User: The target is a bacterial DM2 domain-containing protein.

Target sequence: MAETKKKTDGLNRPVQPSPELGAVVGTKPLTRAEVVSAMWAYIKKNSLQDPANKRDILADAKLAKVFGKDKVTMFEMNKLISPHLKPVG

Starting antibody Fv: VH: QVQLVQSGAEVKKPGASVKVSCKASGYTFSIGTINWVRQAPGQGLEWMGWINPYADDPDYAQKVQGRVTMTADTSTSTAYMDLRSLRSDDTAVYYCARPYDDGGLKELDVWGQGTTVTVSS VL: DIVMTQTPLSLSVTPGQPASISCKSSQSLVDSDGDTYLYWYLQKPGQPPQLLIYEVSNRASGVPDRFSGSGSGTDFTLKISRVEAEDVGIYYCMQGLDERLTFGQGTKVEIK

Structure prediction before any mutation:
């Protein structure tokens, strides 16, 4: 039975980032896996992990527009990305 | 297909160490956590810990804290669990498991086939 | 750690009859966004566990609709409306609210 809540059968299906997320991961369609990878590349490049707890992400101006808050756990980050992704096909 | 393929069975003596590998295929390894869960013969599931390959900040169950190290090698898409100072009650099947797609979710959709570790004197 | 308590620990069912498994957590599994982090797994004989239900009531892909989950806060139930031979195995609840996941003790379901 296919489920619809988590888009679990769409791991490699292309998605279109919102303008806000696109500022971080690029504006062209990519897979959900590529979005997460690009997010981590951005986080590492800009040193956005909390040094006291590396599981927490400290949002800069671009990430704050995606998260809607200044600090999120890495689990919250993946949850907050979902509204910024639209199926392409 | 998303798959987790684990290393083969191990027989160890008390006091030794074991390192179990978990190789991912069919998806990008770097998304989300890899969890390790063990099951002693005739017993229930016991979560041992997890690692996110990018965050590089694993968390371990209290019972194994200090004896376990979990690592990940993104270049080979392989996670490792190293359990040291083995005791007979570490005899178990060791599973790796992870979410299918979203990395940040907690459900364990994808499971490896299990690695039997036997600790006997 | 959050303690997960399952009852019963063993259940013997006549084929075609319903089964019900209870899972209680030592604290609420609801996060600040209102999501509830309760999951059910089935481990069939000789196999790894498989996800049945995520976030209380959502069936995982390929899970028949005779399986249903319900509950809130600290009290959760898995129901099998008509037990079939392929449903034999050990059922586990799991909480994912904490960073450290914990499982219930398991409920063995067998056909009598």

All structures and binding changes here are computed predictions, not lab measurements.

The first candidate is H:Y54I/L:E99P, with H: and L: marking the sequentially numbered heavy and light chains and target residues left unprefixed. How does it fare?

Expert: It is predicted to bind better and becomes the incumbent. H:I54 keeps the tyrosine's contact with helical W40 and its backbone hydrogen bond to K44. L:P99 gives up a salt bridge with R55 and rests against F75, while H:Y27 leaves L11. Both new side chains offer nonpolar surface to aromatic rings, but this pair alone cannot show which matters.

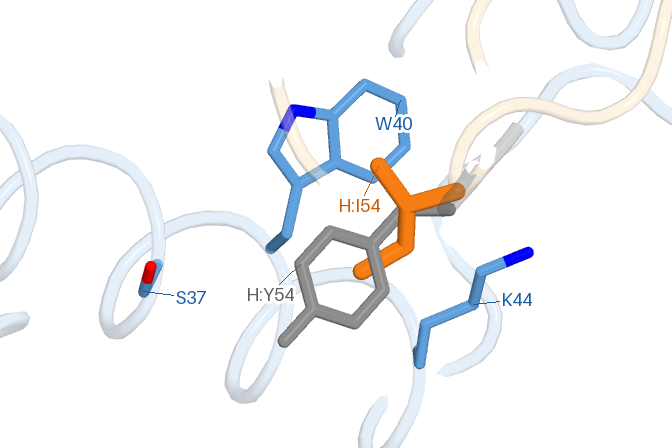
H:Y54I, with the old side chain gray, the new one orange, and target residues S37, W40 and K44 blue. Each close-up shows one of several predicted models, with close polar atoms joined by dashes; the text follows the consensus of the predictions, so the two can differ.

User: What does H:P58T do?

Expert: Predicted affinity increases, and the substitution is kept. Either residue makes a backbone hydrogen bond to R55. Nearby, H:D56 gains a salt bridge with K54, while R55 loses a backbone hydrogen bond with H:D57 and packing with H:D59. Removing proline's constraint may let this acidic CDR-H2 loop settle more favorably.

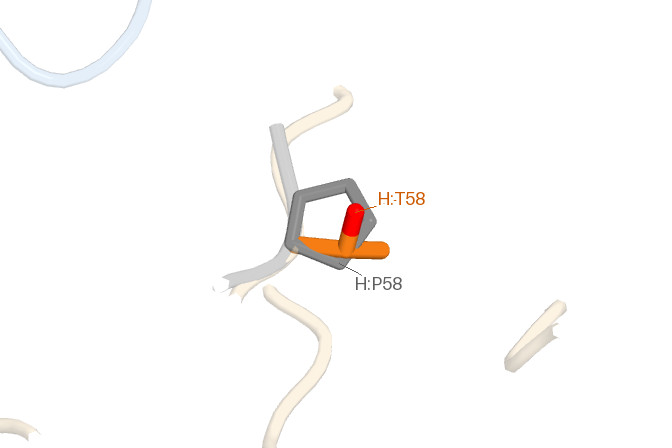
H:P58T, with no target residue close enough to be drawn.

User: And H:D59N/H:L105D?

Expert: This candidate is a poorer predicted binder, so the incumbent stays. Neutral H:N59 only grazes R55, where aspartate forms a salt bridge. In CDR-H3, H:D105 brushes F75 and N78, replacing a leucine with no stable contact. The binder shifts, bringing L:D33 near both K69 and the like-charged E76. The lost charge pair at R55 is a plausible cost, though neither substitution is isolated.

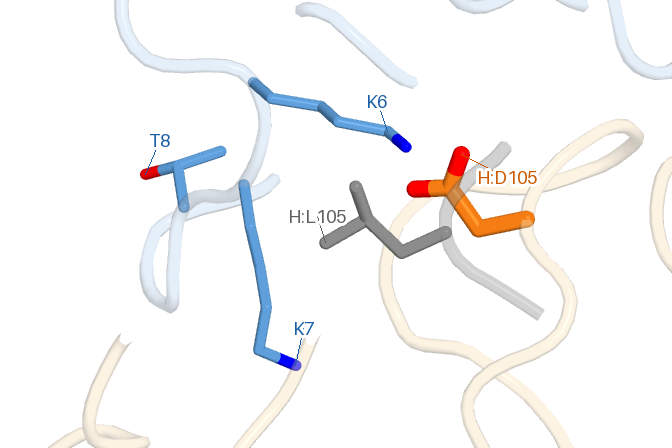
H:L105D beside target residues K6, K7 and T8.

User: How about H:I54G?

Expert: It is expected to reduce affinity and is dropped. Glycine has no side chain to lay against W40 and hardly reaches it or K44. The pose moves, and salt bridges from H:D56 to K54 and H:D102 to R32 disappear. This suggests that the isoleucine helps seat CDR-H2.

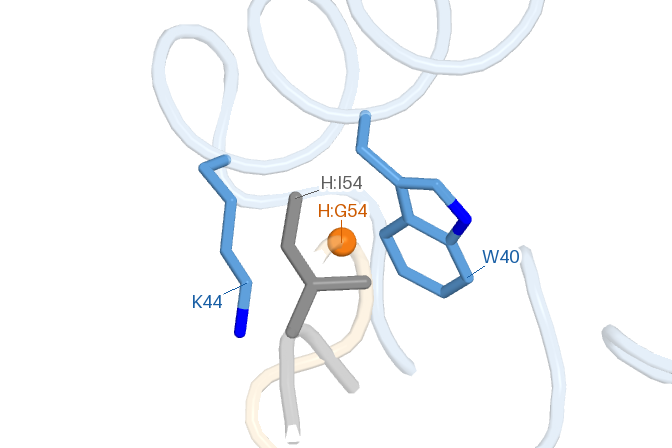
H:I54G with target residues W40 and K44.

User: What if L:P99E restores the glutamate?

Expert: Predicted affinity is about the same, so proline stays. This CDR-L3 glutamate regains the R55 salt bridge while still touching F75, without evident benefit. By inference, H:Y54I supplies most of the first candidate's gain.

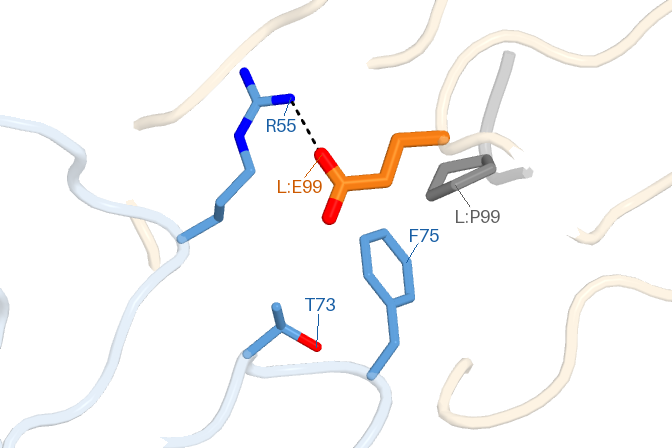
L:P99E near target residues R55, T73 and F75.

User: What happens with H:G32F?

Expert: The result is a better predicted binder and the new incumbent. Glycine at this CDR-H1 position has no lasting contact, whereas phenylalanine lies against L11 in a target loop. H:I54 also gains packing with K44. Covering a leucine with an aromatic ring probably adds useful hydrophobic burial.

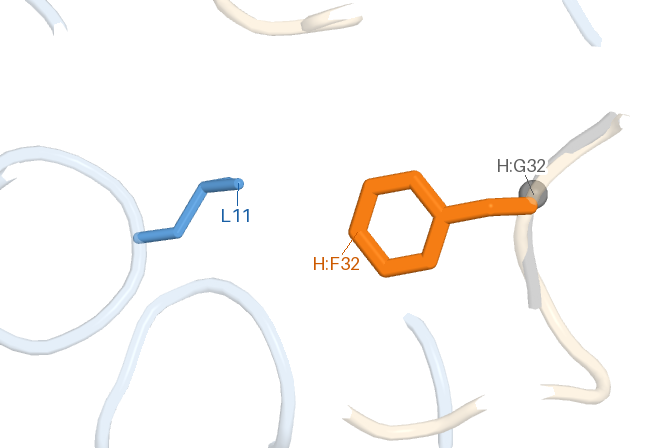
H:G32F beside target residue L11.

User: How does L:P99E behave on this incumbent?

Expert: Again, predicted affinity is essentially unchanged, and proline remains. Glutamate pairs with R55 and preserves the F75 contact. The cost of taking the charges out of water may cancel their attraction.

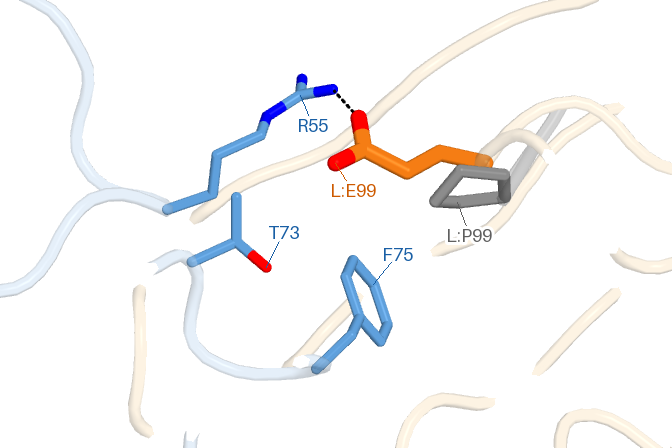
L:P99E with target residues R55, T73 and F75.

User: What about H:T33Y?

Expert: It is predicted to bind far worse and is set aside. The CDR-H1 threonine only skims M74 and F75. Tyrosine presses against F75, but the binder moves, separating H:N52 from M74 and breaking the backbone hydrogen bond between H:A55 and Q49. The ring seems too large to fit without displacing its neighbors.

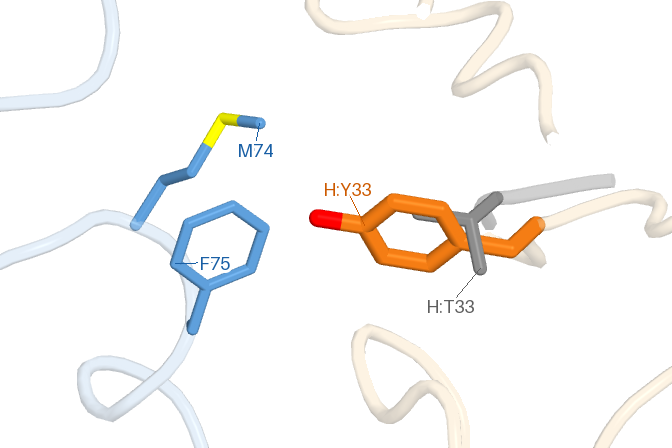
H:T33Y next to target residues M74 and F75.

User: And H:K106F/H:E107A in CDR-H3?

Expert: Predicted binding holds level, and the incumbent stands. Phenylalanine contacts F75 just as lysine does, so lysine's hydrocarbon stretch may already provide enough nonpolar surface. Neither H:E107 nor its alanine replacement engages the target consistently.

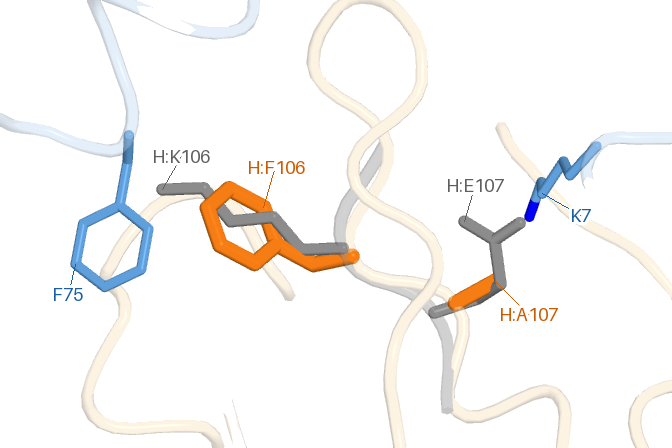
H:K106F/H:E107A with target residues K7 and F75.

User: What comes of H:D57S/H:Y100E/H:E107T?

Expert: This candidate is predicted to bind about equally well and is not adopted. H:S57 still touches K54 but loses R55, salt bridge included. H:E100 contacts T8, replacing tyrosine's packing with K7 and L11 and its hydrogen bonds to the K6, K7 and G10 backbone. H:T107 stays disengaged. The contacts do not explain why these losses cost so little.

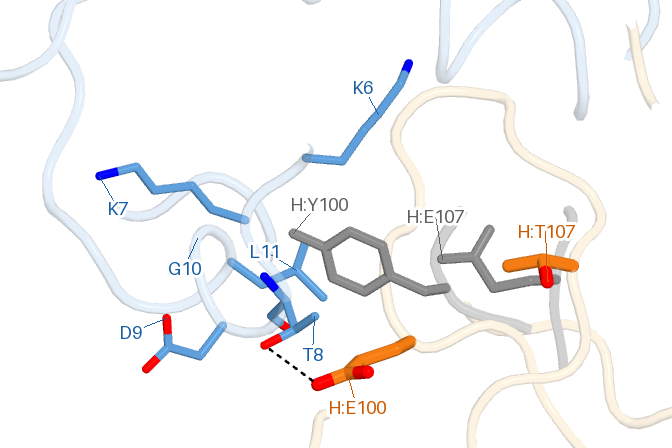
H:Y100E/H:E107T along target residues K6 through L11.

User: How does H:D57Q do alone?

Expert: Predicted affinity decreases, so aspartate stays. Glutamine still lies against K54 and R55 but cannot form the R55 salt bridge, and H:D56 loses its bridge to K54. Charge is probably not the whole explanation, since the previous candidate tolerates serine here. Glutamine's extra length may disturb the loop, or that candidate's other substitutions may compensate.

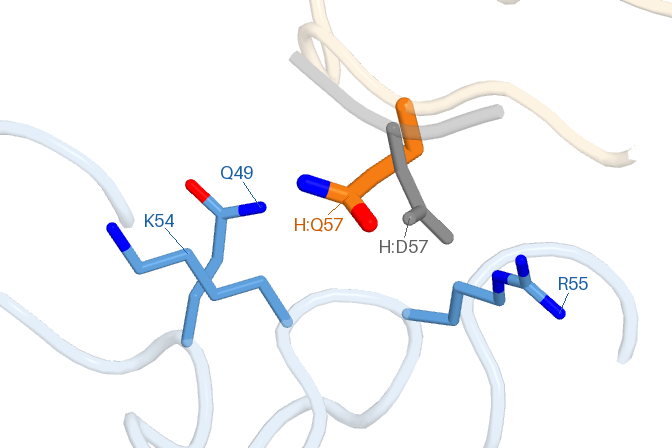
H:D57Q among target residues Q49, K54 and R55.

User: What about H:D59W/H:K106Y/L:Y37D?

Expert: Together they are expected to reduce affinity sharply, and none is kept. H:W59 touches R55 without the salt bridge, and H:Y106 loses lysine's contact with F75. In CDR-L1, L:D37 forfeits tyrosine's hydrogen bond to K79, and L:D35 also loses its K79 salt bridge. Several patches suffer at once, so no single substitution can be blamed.

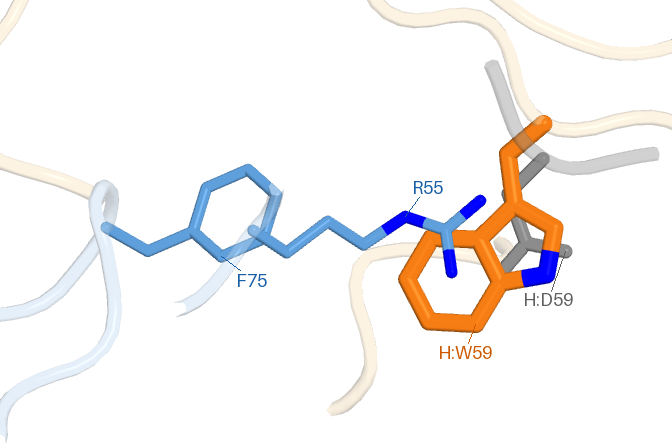
H:D59W beside target residues R55 and F75.

User: And H:T28H/H:I31M in CDR-H1?

Expert: This is a much poorer predicted binder, leaving the incumbent in place. Where threonine barely reaches A33 and S37, H:H28 contacts L11 and A33 and hydrogen-bonds to N12. H:M31 retains isoleucine's partners, A33 and V36. However, CDR-H2 loses contacts with K44, Q49 and K54, suggesting that longer side chains in one loop unseat the next.

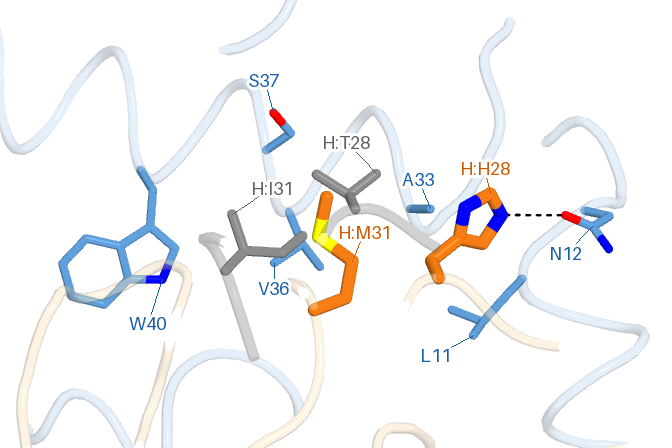
H:T28H/H:I31M with target residues L11, N12, A33, V36, S37 and W40.

User: What does H:I54W/L:P99L give?

Expert: It is predicted to bind far worse and is discarded. No reliable placement of the binder emerges, so new contacts cannot be described. Tryptophan may crowd the site where isoleucine meets W40 and K44, but replacing the proline beside F75 could also contribute.

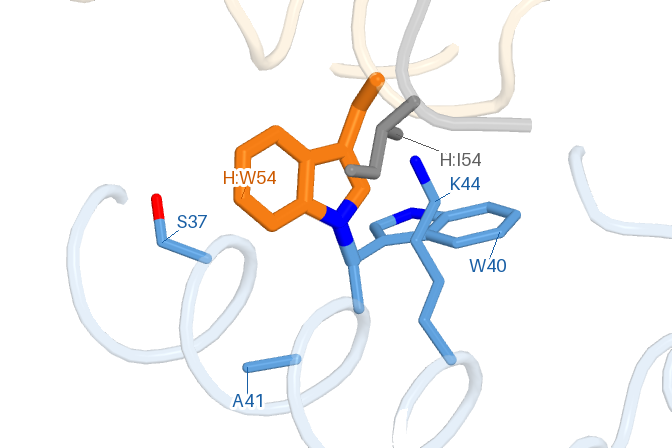
H:I54W with target residues S37, W40, A41 and K44.

User: How does H:I54G fare with H:F32 present?

Expert: Predicted affinity decreases steeply, and isoleucine stays. The backbone hydrogen bond to K44 survives, but packing against W40 and K44 vanishes, and H:D56 switches its salt bridge from K54 to K44. Both glycine candidates point to a need for side-chain packing here.

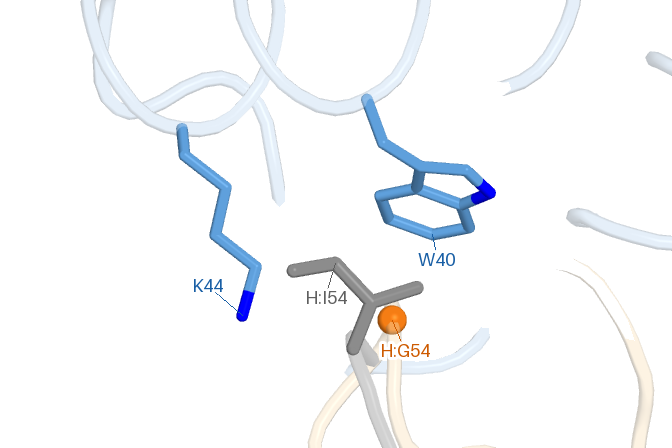
H:I54G beside target residues W40 and K44.

User: What about H:N52F/H:P99L/H:L105V?

Expert: This combination is expected to enhance affinity and becomes the incumbent. H:F52 keeps asparagine's M74 contact and adds W40, placing a ring against hydrophobic side chains from the target's helices. H:V105 meets K6 and K7, where leucine has no regular partner. H:L99, like the proline, makes no persistent contact, though it could reshape CDR-H3.

Predicted binding improves even though H:R98 approaches the like-charged K7 and H:D56 trades its K54 salt bridge for a backbone hydrogen bond, so that bridge appears dispensable. The credit cannot be divided among the substitutions.

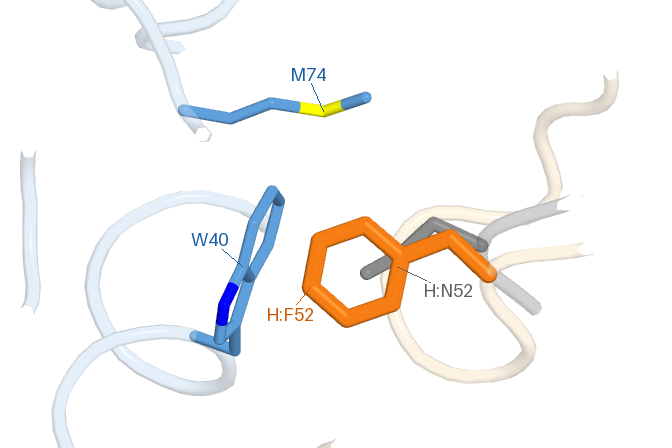
H:N52F with target residues W40 and M74.

User: And H:I31V/H:E107A?

Expert: The pair is predicted to bind worse and is not kept. The shorter H:V31 holds V36 but exchanges A33 for W40. H:E107 now has a salt bridge with K7, which alanine removes. The pose shifts, and H:F32 leaves L11. Either substitution could be responsible, since the earlier tolerance of H:E107A comes from a design without that bridge.

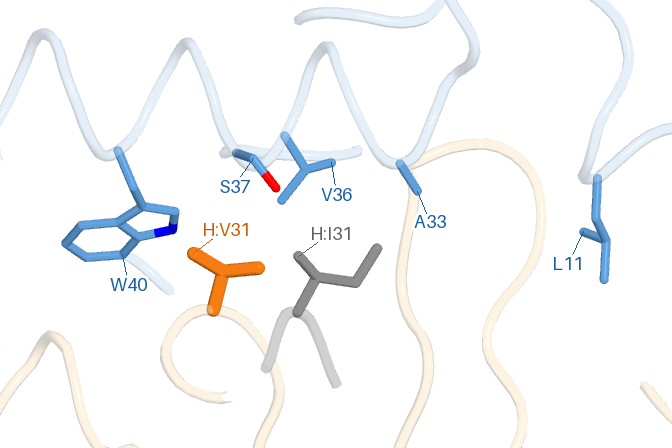
H:I31V among target residues L11, A33, V36, S37 and W40.

User: What does L:D33V do?

Expert: Predicted affinity hardly changes, so the incumbent stands. Valine still rests against K79 but loses the salt bridge. Neighboring L:D31 and L:D35 also pair with that lysine in the incumbent, which may make this charge redundant.

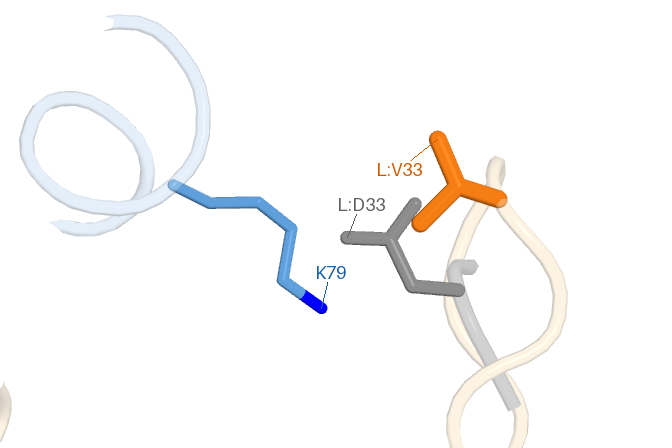
L:D33V beside target residue K79.

User: Which design ranks highest, and what does this target want?

Expert: The best carries H:G32F/H:N52F/H:Y54I/H:P58T/H:P99L/H:L105V/L:E99P and is predicted to bind far better than the start.

Its sequence: VH: QVQLVQSGAEVKKPGASVKVSCKASGYTFSIFTINWVRQAPGQGLEWMGWIFPIADDTDYAQKVQGRVTMTADTSTSTAYMDLRSLRSDDTAVYYCARLYDDGGVKELDVWGQGTTVTVSS VL: DIVMTQTPLSLSVTPGQPASISCKSSQSLVDSDGDTYLYWYLQKPGQPPQLLIYEVSNRASGVPDRFSGSGSGTDFTLKISRVEAEDVGIYYCMQGLDPRLTFGQGTKVEIK

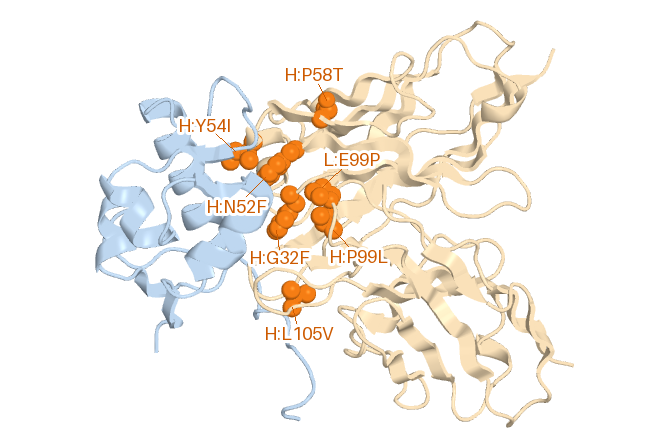
The whole final complex, with the target pale blue, the binder pale orange, and side chains that differ from the start as orange spheres.

The predictions favor a fitted hydrophobic center: H:I31 against A33 and V36, an aromatic H:F32 on L11, H:W50 and H:F52 around M74, and a medium-sized, branched H:I54 on W40. They also prefer threonine to proline at H:58.

Around that center, they favor acidic side chains facing the target's basic ones: H:D57 and H:D59 at the K54 and R55 loop, H:E107 and H:D109 at K7, and the CDR-L1 aspartates, supported by L:Y37, at K79. Not every salt bridge pays, as L:33 accepts valine and L:99 accepts proline or glutamate.

They disfavor glycine at H:54, tyrosine at H:33 and glutamine at H:57. With less certainty, because the evidence comes from combined substitutions, they also argue against removing the charge at H:59, replacing H:I31, or putting a side chain as large as tryptophan at H:54.